Scientist: The target is the ribosomal processing cysteine protease Prp, from the Terrabacteria group: MIEACIRTKRDKIVSYEISGHAESGEYGHDVVCAAVSVLSITTANNIYEMAHIKPVTQMEDGYLYVEIPLSIPEKQGVLAQTLLEAFANSMKAVEKSYGQYITLKFENGGQ

The starting nanobody, numbered sequentially along its chain, is: EVQLVESGGGLVQPGRSLTLSCAASGFTSSGNLMGWYRQAPGKQRELVAAIIGGLTAYADSVKGRFTISRDNAKNSIYLQMNSLRPEDTALYYCAKAPPGSFSFDLGRAYDYWGQGTQVTVSS

The two are predicted to dock like this:
Amino acid sequence: MIEACIRTKRDKIVSYEISGHAESGEYGHDVVCAAVSVLSITTANNIYEMAHIKPVTQMEDGYLYVEIPLSIPEKQGVLAQTLLEAFANSMKAVEKSYGQYITLKFENGGQ
Amino acid sequence: EVQLVESGGGLVQPGRSLTLSCAASGFTSSGNLMGWYRQAPGKQRELVAAIIGGLTAYADSVKGRFTISRDNAKNSIYLQMNSLRPEDTALYYCAKAPPGSFSFDLGRAYDYWGQGTQVTVSS
């Protein structure tokens, strides 16, 4: 079971965390692993390359954590949020199509 | 044609450093998951480090001592190995995964491998 958590504060995405996306040999699970891996990794790399923000990241086999730094220029922050919102919408579509293989949570920090 | 050519191996004393290079041709390395693996005699091949874009991952046994990097202009990846230990002795391989593959589990993620460069750490 792939678990994904997207955290928001004040309606902005501040981090995402994904686990369990290492391949297991089960075809349906491995298809979803590939999709989640490409979405999560490319989002982090695009934030760095397109928004010029180096996210705080931790990557291990079947694990990825990505967090937006606290202090960023407003213009770059808007672009990073656009990329993160696209990621969130894509993950919702994956869960809708493949909900037996993935659990997607949104957690609001309230602030 | 895809080719991966490792270099930079050798015999060194414990505590010393080496830099391995992997020159890639036939594809653009910056768009692919690439990695360094090693195999000691009688042991299974194991991941040392992997790189995809700006993201890197390391085996626990080498964290803090080894650094993977990429030079896009030279279409190459590198492994900086510091504080070498006798247990780092192995044949070191460069590998690439096909486009769209982001798993770095051994064997299944990688479609091309270099021939390897020997690193020997001994007094």
């Amino acid at each position: 079971m792939i678990e994904a958590c997207i955290r928001t504060k004040r309606d902005k995405i501040v981090s995402y965390e994904i686990s369990g996306h290492a391949e297991s040999g089960e075809y349906g699970h491995d298809v979803v692993c590939a999709a989640v891996s490409v979405l999560s990794i490319t989002t982090a790399n695009n934030i760095y390359e397109m928004a010029h923000i180096k996210p705080v990241t931790q990557m291990e086999d079947g694990y990825l954590y990505v967090e937006i730094p606290l202090s960023i220029p407003e213009k770059q922050g808007v672009l990073a949020q656009t990329l993160l919102e696209a990621f969130a919408n894509s993950m919702k579509a994956v869960e809708k199509s493949y909900g037996q293989y993935i659990t997607l949570k949104f957690e609001n920090g309230g602030q | 044609e895809v080719q991966l050519v490792e270099s930079g191996g050798g015999l060194v004393q414990p505590g010393r450093s080496l830099t391995l290079s992997c020159a890639a041709s036939g594809f653009t390395s910056s768009g692919n998951l690439m990695g360094w693996y090693r195999q000691a005699p009688g042991k299974q091949r194991e991941l040392v480090a992997a790189i995809i874009g700006g993201l890197t991952a390391y085996a626990d046994s080498v964290k803090g001592r080894f650094t993977i990097s990429r030079d896009n202009a030279k279409n190459s990846i590198y492994l900086q190995m510091n504080s070498l230990r006798p247990e780092d002795t192995a044949l070191y391989y460069c590998a690439k995964a096909p486009p769209g593959s982001f798993s770095f589990d051994l064997g299944r993620a990688y479609d091309y491998w270099g021939q390897g460069t020997q690193v020997t750490v001994s007094s």

Colleague: Every structure and binding effect here is a computed estimate, presumably reasonable but not measured.

Scientist: True or false: L55R, S103D and D105S together would cost the binder some binding.

Colleague: True, predicted binding is reduced. In CDR2, binder Leu55 rests on the target's Ile41, Thr57, Met59 and Leu64, and the variant has no reliable placement. A charged arginine probably suits that greasy patch poorly, though the CDR3 substitutions may contribute.

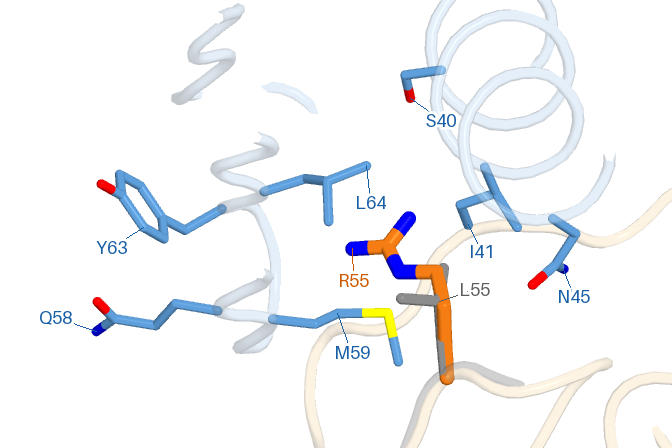
L55R overlaid on the earlier pose, with the old side chain gray, the new one orange and target residues, including Ile41, Met59 and Leu64, blue. Throughout, dashed lines are the polar contacts of just the one model drawn; the text goes by what most predictions agree on, which may be fewer bonds.

Scientist: Summarise the consequence of G54D, L55P and F104Y.

Colleague: Reduced predicted binding, with no dependable pose. Originally, binder Gly54 makes a backbone hydrogen bond to target Asn45, while binder Phe104 lies against target Met59, Glu60 and Asp61. Proline could distort CDR2 and sacrifice the leucine's packing, but its effect isn't isolated.

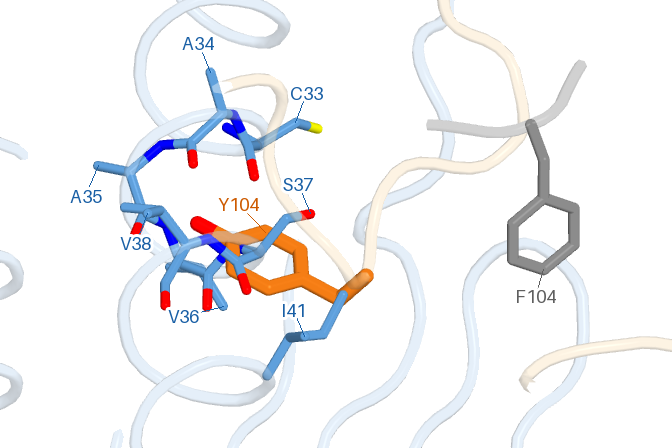
F104Y overlaid on the earlier pose, near target Ser37, Val38 and Ile41.

Scientist: What does T56W do to affinity?

Colleague: It lowers predicted affinity. Binder Thr56 only grazes target Met59, yet with tryptophan the binding arrangement becomes uncertain. The ring may be too bulky, although the contacts don't explain the loss.

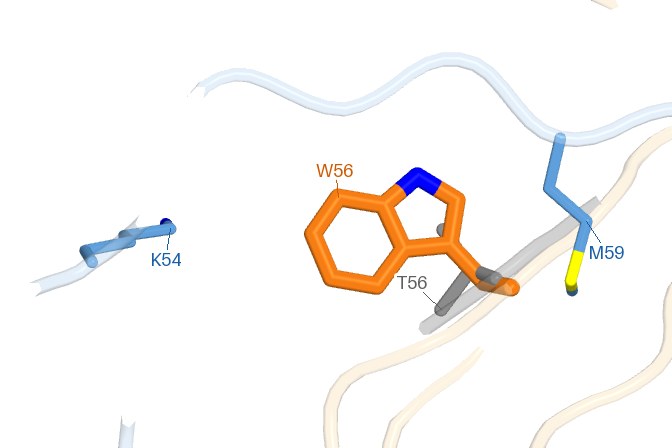
T56W overlaid on the earlier pose, with target Lys54 and Met59.

Scientist: True or false: G54S, A57V and D105N would weaken binding.

Colleague: False; predicted binding is about the same, so the start remains the running best. Binder Ser54 keeps the backbone bond to target Asn45, adds another hydrogen bond there and meets target Tyr48. Binder Val57 contacts target Met59 as alanine does, and binder Asn105 removes a negative charge near target Asp61. These apparently helpful changes bring no net gain.

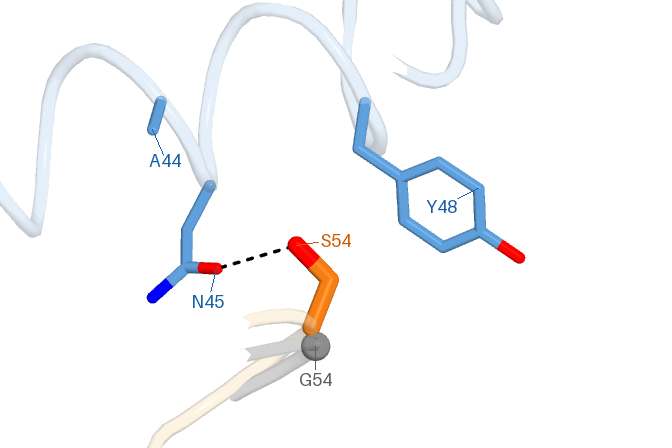
G54S beside target Ala44, Asn45 and Tyr48.

Scientist: How would you sum up G54I?

Colleague: Greatly enhanced predicted binding, making this the running best. Binder Ile54 retains the backbone bond to target Asn45 and adds packing against target Tyr48 and Pro55. Its branched hydrocarbon probably covers ring surfaces that glycine leaves exposed.

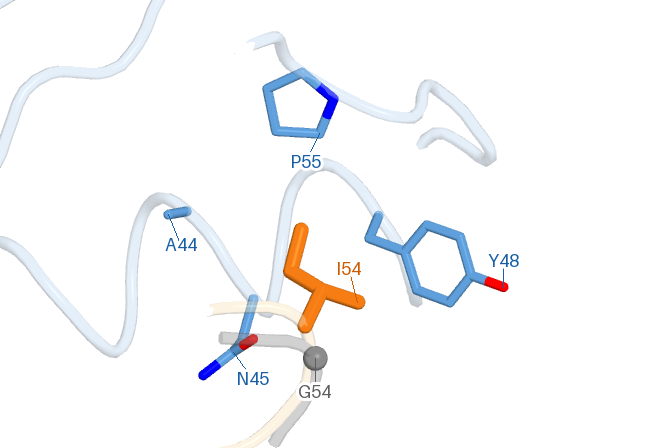
G54I beside target Asn45, Tyr48 and Pro55.

Scientist: With Ile54 carried forward, what does L55Y do to affinity?

Colleague: It lowers predicted affinity sharply. Binder Leu55 nestles among target Ile41, Ala44, Thr57, Met59 and Leu64, whereas the tyrosine variant cannot be placed with confidence. That pocket probably has trouble accommodating a rigid ring with a polar tip.

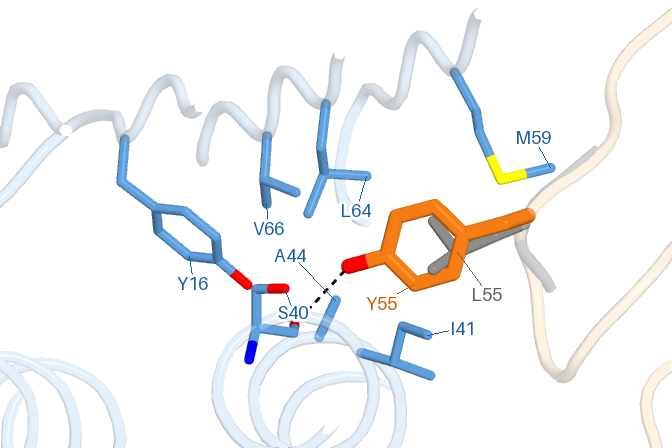
L55Y among target Ile41, Ala44, Met59 and Leu64.

Scientist: True or false: G53F, T56I and F102Y would cost some binding.

Colleague: False; predicted binding improves, and all three join the running best. Binder Phe53 presses against target Ile41 and Asn45, where glycine only brushes Asn45. Binder Tyr102 keeps target Val38 and Ile41 while trading Ser37 for Thr42, and binder Ile56, like threonine, hardly reaches target Met59. The added packing may outweigh losing binder Ile54's backbone bond and Leu55's contact with target Ala44, but no single substitution can take the credit.

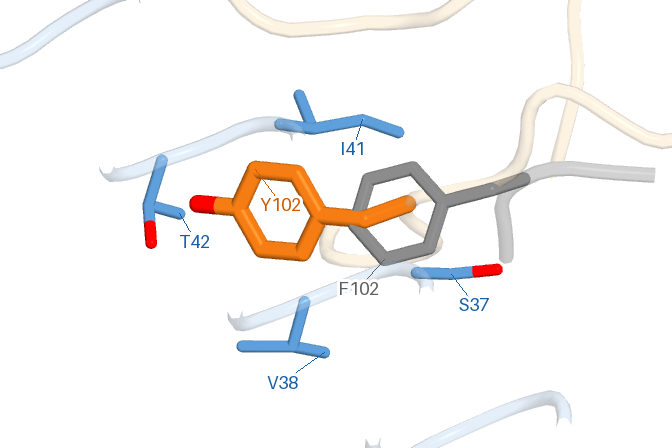
F102Y beside target Ser37, Val38, Ile41 and Thr42.

Scientist: Summarise the effect of A50M, Y102W and F104Q.

Colleague: Much weaker predicted binding. In the running best, binder Phe104 sits among target Ile18, His21, Ser37, Ile41, Met59, Gly62, Tyr63 and Leu64, bonding backbone to backbone with Gly62. Glutamine engages only target Asp61. Binder Trp102 leaves the tyrosine's helical site for target His21, Met59 and Leu64, and binder Met50 gains packing on Met59. Losing the phenylalanine's fit plausibly outweighs these contacts.

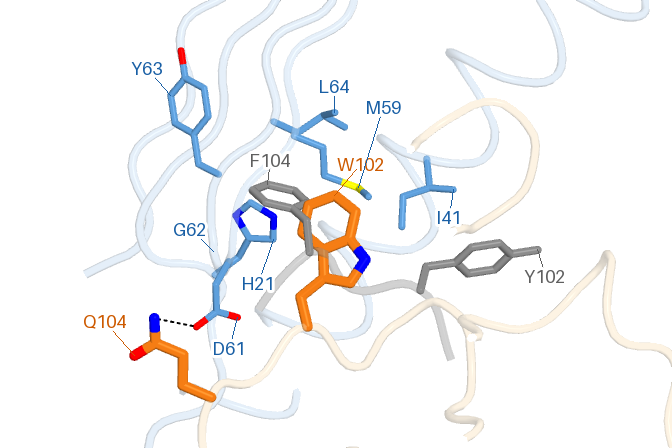
F104Q and Y102W near target His21, Met59 and Asp61, with the old binder overlaid on the new pose.

Scientist: What do A50D, F53N and Y102L do to affinity?

Colleague: Predicted affinity falls steeply, and no trustworthy pose emerges. The binder gives up the Phe53 and Tyr102 rings lying against the target helix around Ile41, and puts a charge near target Met59. Any of these could hurt.

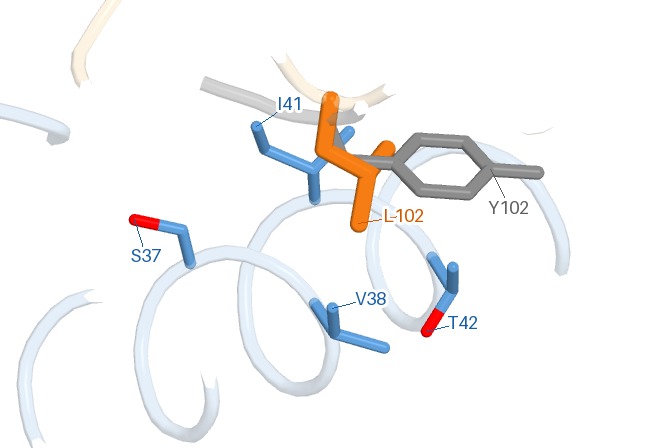
Y102L beside target Val38, Ile41 and Thr42.

Scientist: True or false: S103L would weaken binding.

Colleague: False; predicted binding is retained, and the running best stands. Binder Ser103 skims the target, whereas leucine reaches target Ile18, Ser37, Met59, Tyr63 and Leu64, with backbone bonds to Ser37 and Gly62. However, binder Phe104 exchanges target Ile41 and Met59 for Ile2, Gly20 and Ala22, and binder Tyr102 loses target Val38. The leucine and phenylalanine seem to compete for one pocket.

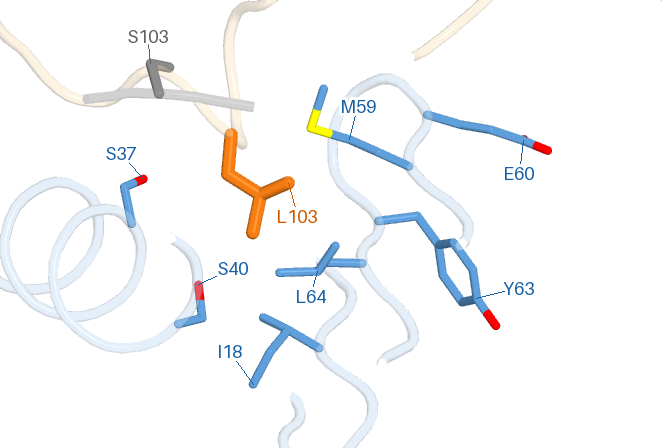
S103L among target Ile18, Ser37, Met59 and Leu64.

Scientist: Sum up the F53G, A57S and D105S variant.

Colleague: Essentially unaltered predicted binding, so it isn't kept. Binder Phe53's packing disappears, but binder Ile52 and Ile54 regain backbone bonds to target Asn45. Binder Ser57 adds hydrogen bonds to target Glu60 and the Met59 backbone. Binder Ser105 bonds to target Asp61 and removes a like charge near target Glu23. These polar gains may offset the missing ring.

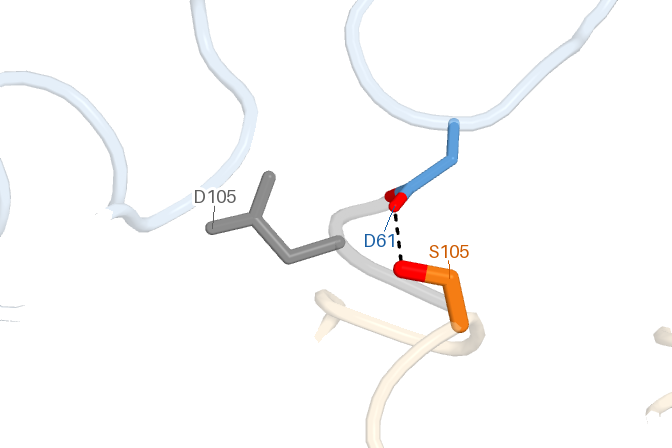
D105S beside target Asp61, with the old binder overlaid on the new pose.

Scientist: What happens to affinity with A50W, S103F and D105A?

Colleague: It is predicted to drop. Binder Phe103 enters the pocket around target Ile18 and Leu64, while binder Phe104 loses target Ile41 and Met59 and moves toward Ile2, Gly20 and Cys33. Binder Trp50 and Ala105 make only glancing contact. Pocket competition may matter, but S103L causes a similar shift at no evident cost, so the explanation is incomplete.

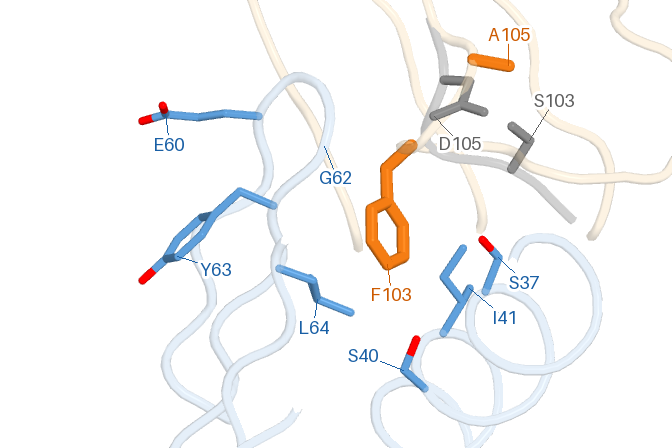
S103F and D105A with target Ser37, Ile41 and Leu64, the old binder overlaid on the new pose.

Scientist: True or false: I52M, Y102V and R108G would cost binding.

Colleague: True, and the predicted loss is large. Binder Met52 keeps target Ile41 but lacks isoleucine's contact with Met59. Binder Val102 meets target Ala34 and Val38, giving up Ile41 and Thr42, and binder Gly108 loses arginine's faint contact with target Glu23. Thinner hydrophobic coverage is a plausible cause.

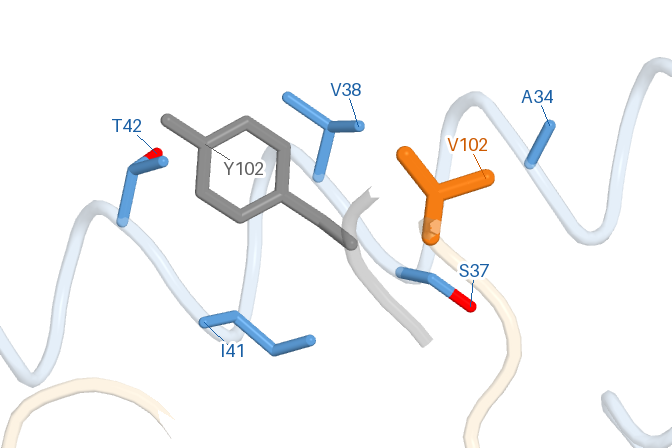
Y102V beside target Ala34, Val38, Ile41 and Thr42.

Scientist: Summarise the consequence of I56R, L106I and G107E.

Colleague: Greatly reduced predicted binding. Binder Leu106 leans on target Asp61 and bonds to it through the backbone, while isoleucine contacts target Glu23 instead. Binder Arg56 remains peripheral, and Glu107 finds no steady partner. Replacing glycine with an acid near target Asp61 may disturb the loop, consistent with binder Phe104 losing target Ile41 and Gly62.

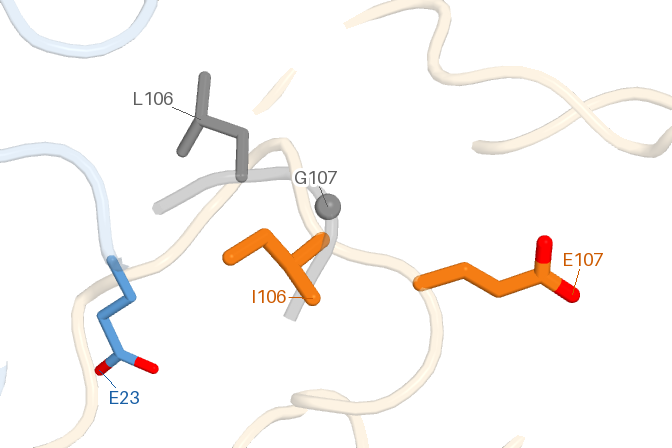
L106I and G107E near target Glu23, with the old binder overlaid on the new pose.

Scientist: What do F53S, L55M and F104M do to affinity?

Colleague: They lower predicted affinity severely. Binder Ser53 replaces ring packing with a hydrogen bond to target Asn45, while binder Met55 keeps leucine's partners and adds target Ala44. Binder Met104 retains target His21, Ile41, Met59 and the Gly62 bond, but misses Ile18, Ser37, Tyr63 and Leu64. The lost aromatic rings are the likeliest cause.

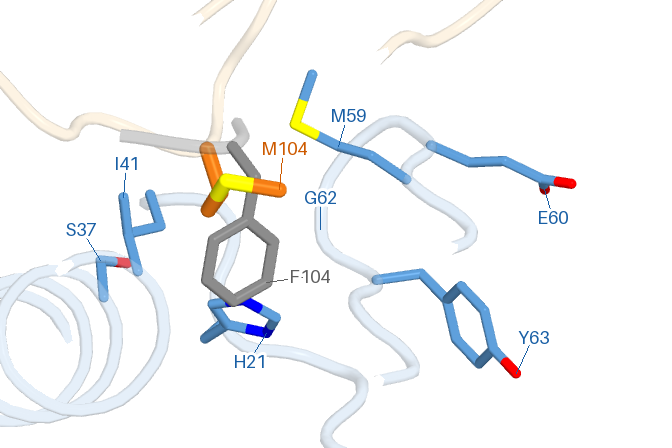
F104M among target His21, Ile41, Met59 and Gly62.

Scientist: True or false: A57W, S103I and L106H would weaken binding.

Colleague: True, predicted binding declines, and the pose shifts. Binder Trp57 adds target Glu60, and binder Ile103 settles against target Ser37, Ile41 and Leu64. Meanwhile, binder Phe104 loses target Ile41 and Met59, and binder His106 lacks leucine's backbone bond to target Asp61. The new contacts apparently fail to repay those losses.

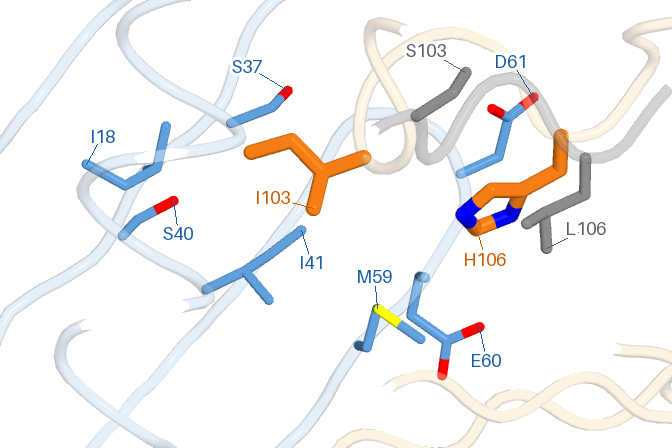
S103I and L106H near target Ser37, Ile41 and Asp61, with the old binder overlaid on the new pose.

Scientist: How would you sum up A50W, F53I and F104N?

Colleague: Much weaker predicted binding. Binder Asn104 abandons the phenylalanine's pocket for a hydrogen bond to target Asp61. Binder Ile53 keeps target Asn45 but trades Ile41 for Tyr48 and Glu49, and binder Trp50 rests on target Met59. Such contacts probably cannot replace a buried ring.

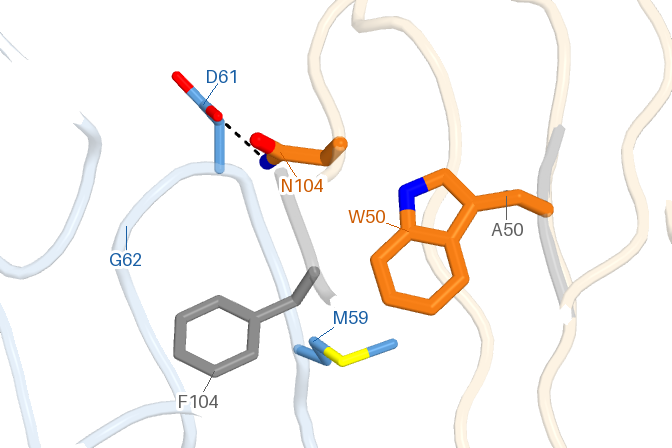
F104N and A50W near target Met59, Asp61 and Gly62, with the old binder overlaid on the new pose.

Scientist: Which design is best overall?

Colleague: The one carrying G53F, G54I, T56I and F102Y. It is predicted to bind far better than the start, with moderate confidence in its interface: EVQLVESGGGLVQPGRSLTLSCAASGFTSSGNLMGWYRQAPGKQRELVAAIIFILIAYADSVKGRFTISRDNAKNSIYLQMNSLRPEDTALYYCAKAPPGSYSFDLGRAYDYWGQGTQVTVSS

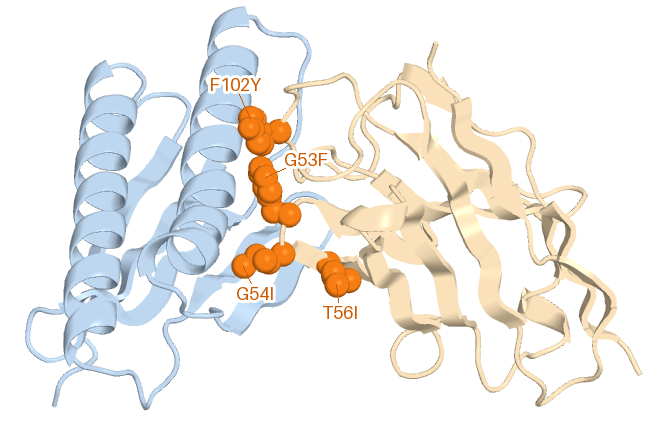
The final complex, with the target pale blue, the binder pale orange and side chains differing from the start as orange spheres.

Scientist: What does this target want from a binder?

Colleague: The predictions favor hydrophobic coverage around target Ile41 and Met59. In CDR2, the clearest evidence supports binder Ile54 against target Tyr48 and Pro55, and binder Leu55 in the neighboring pocket. Binder Ile52 and Phe53 extend that surface, though Phe53 can be replaced alongside other substitutions.

In CDR3, they favor binder Tyr102 on the target helix, Phe104 between helix and strands, and Leu106 against target Asp61, although that evidence comes from combined substitutions. They discourage tyrosine at binder position 55, and probably arginine or proline, as well as tryptophan at 56 and nonaromatic replacements at 104. Enlarging binder residue 103 or simply adding hydrogen bonds brings no predicted gain in these trials.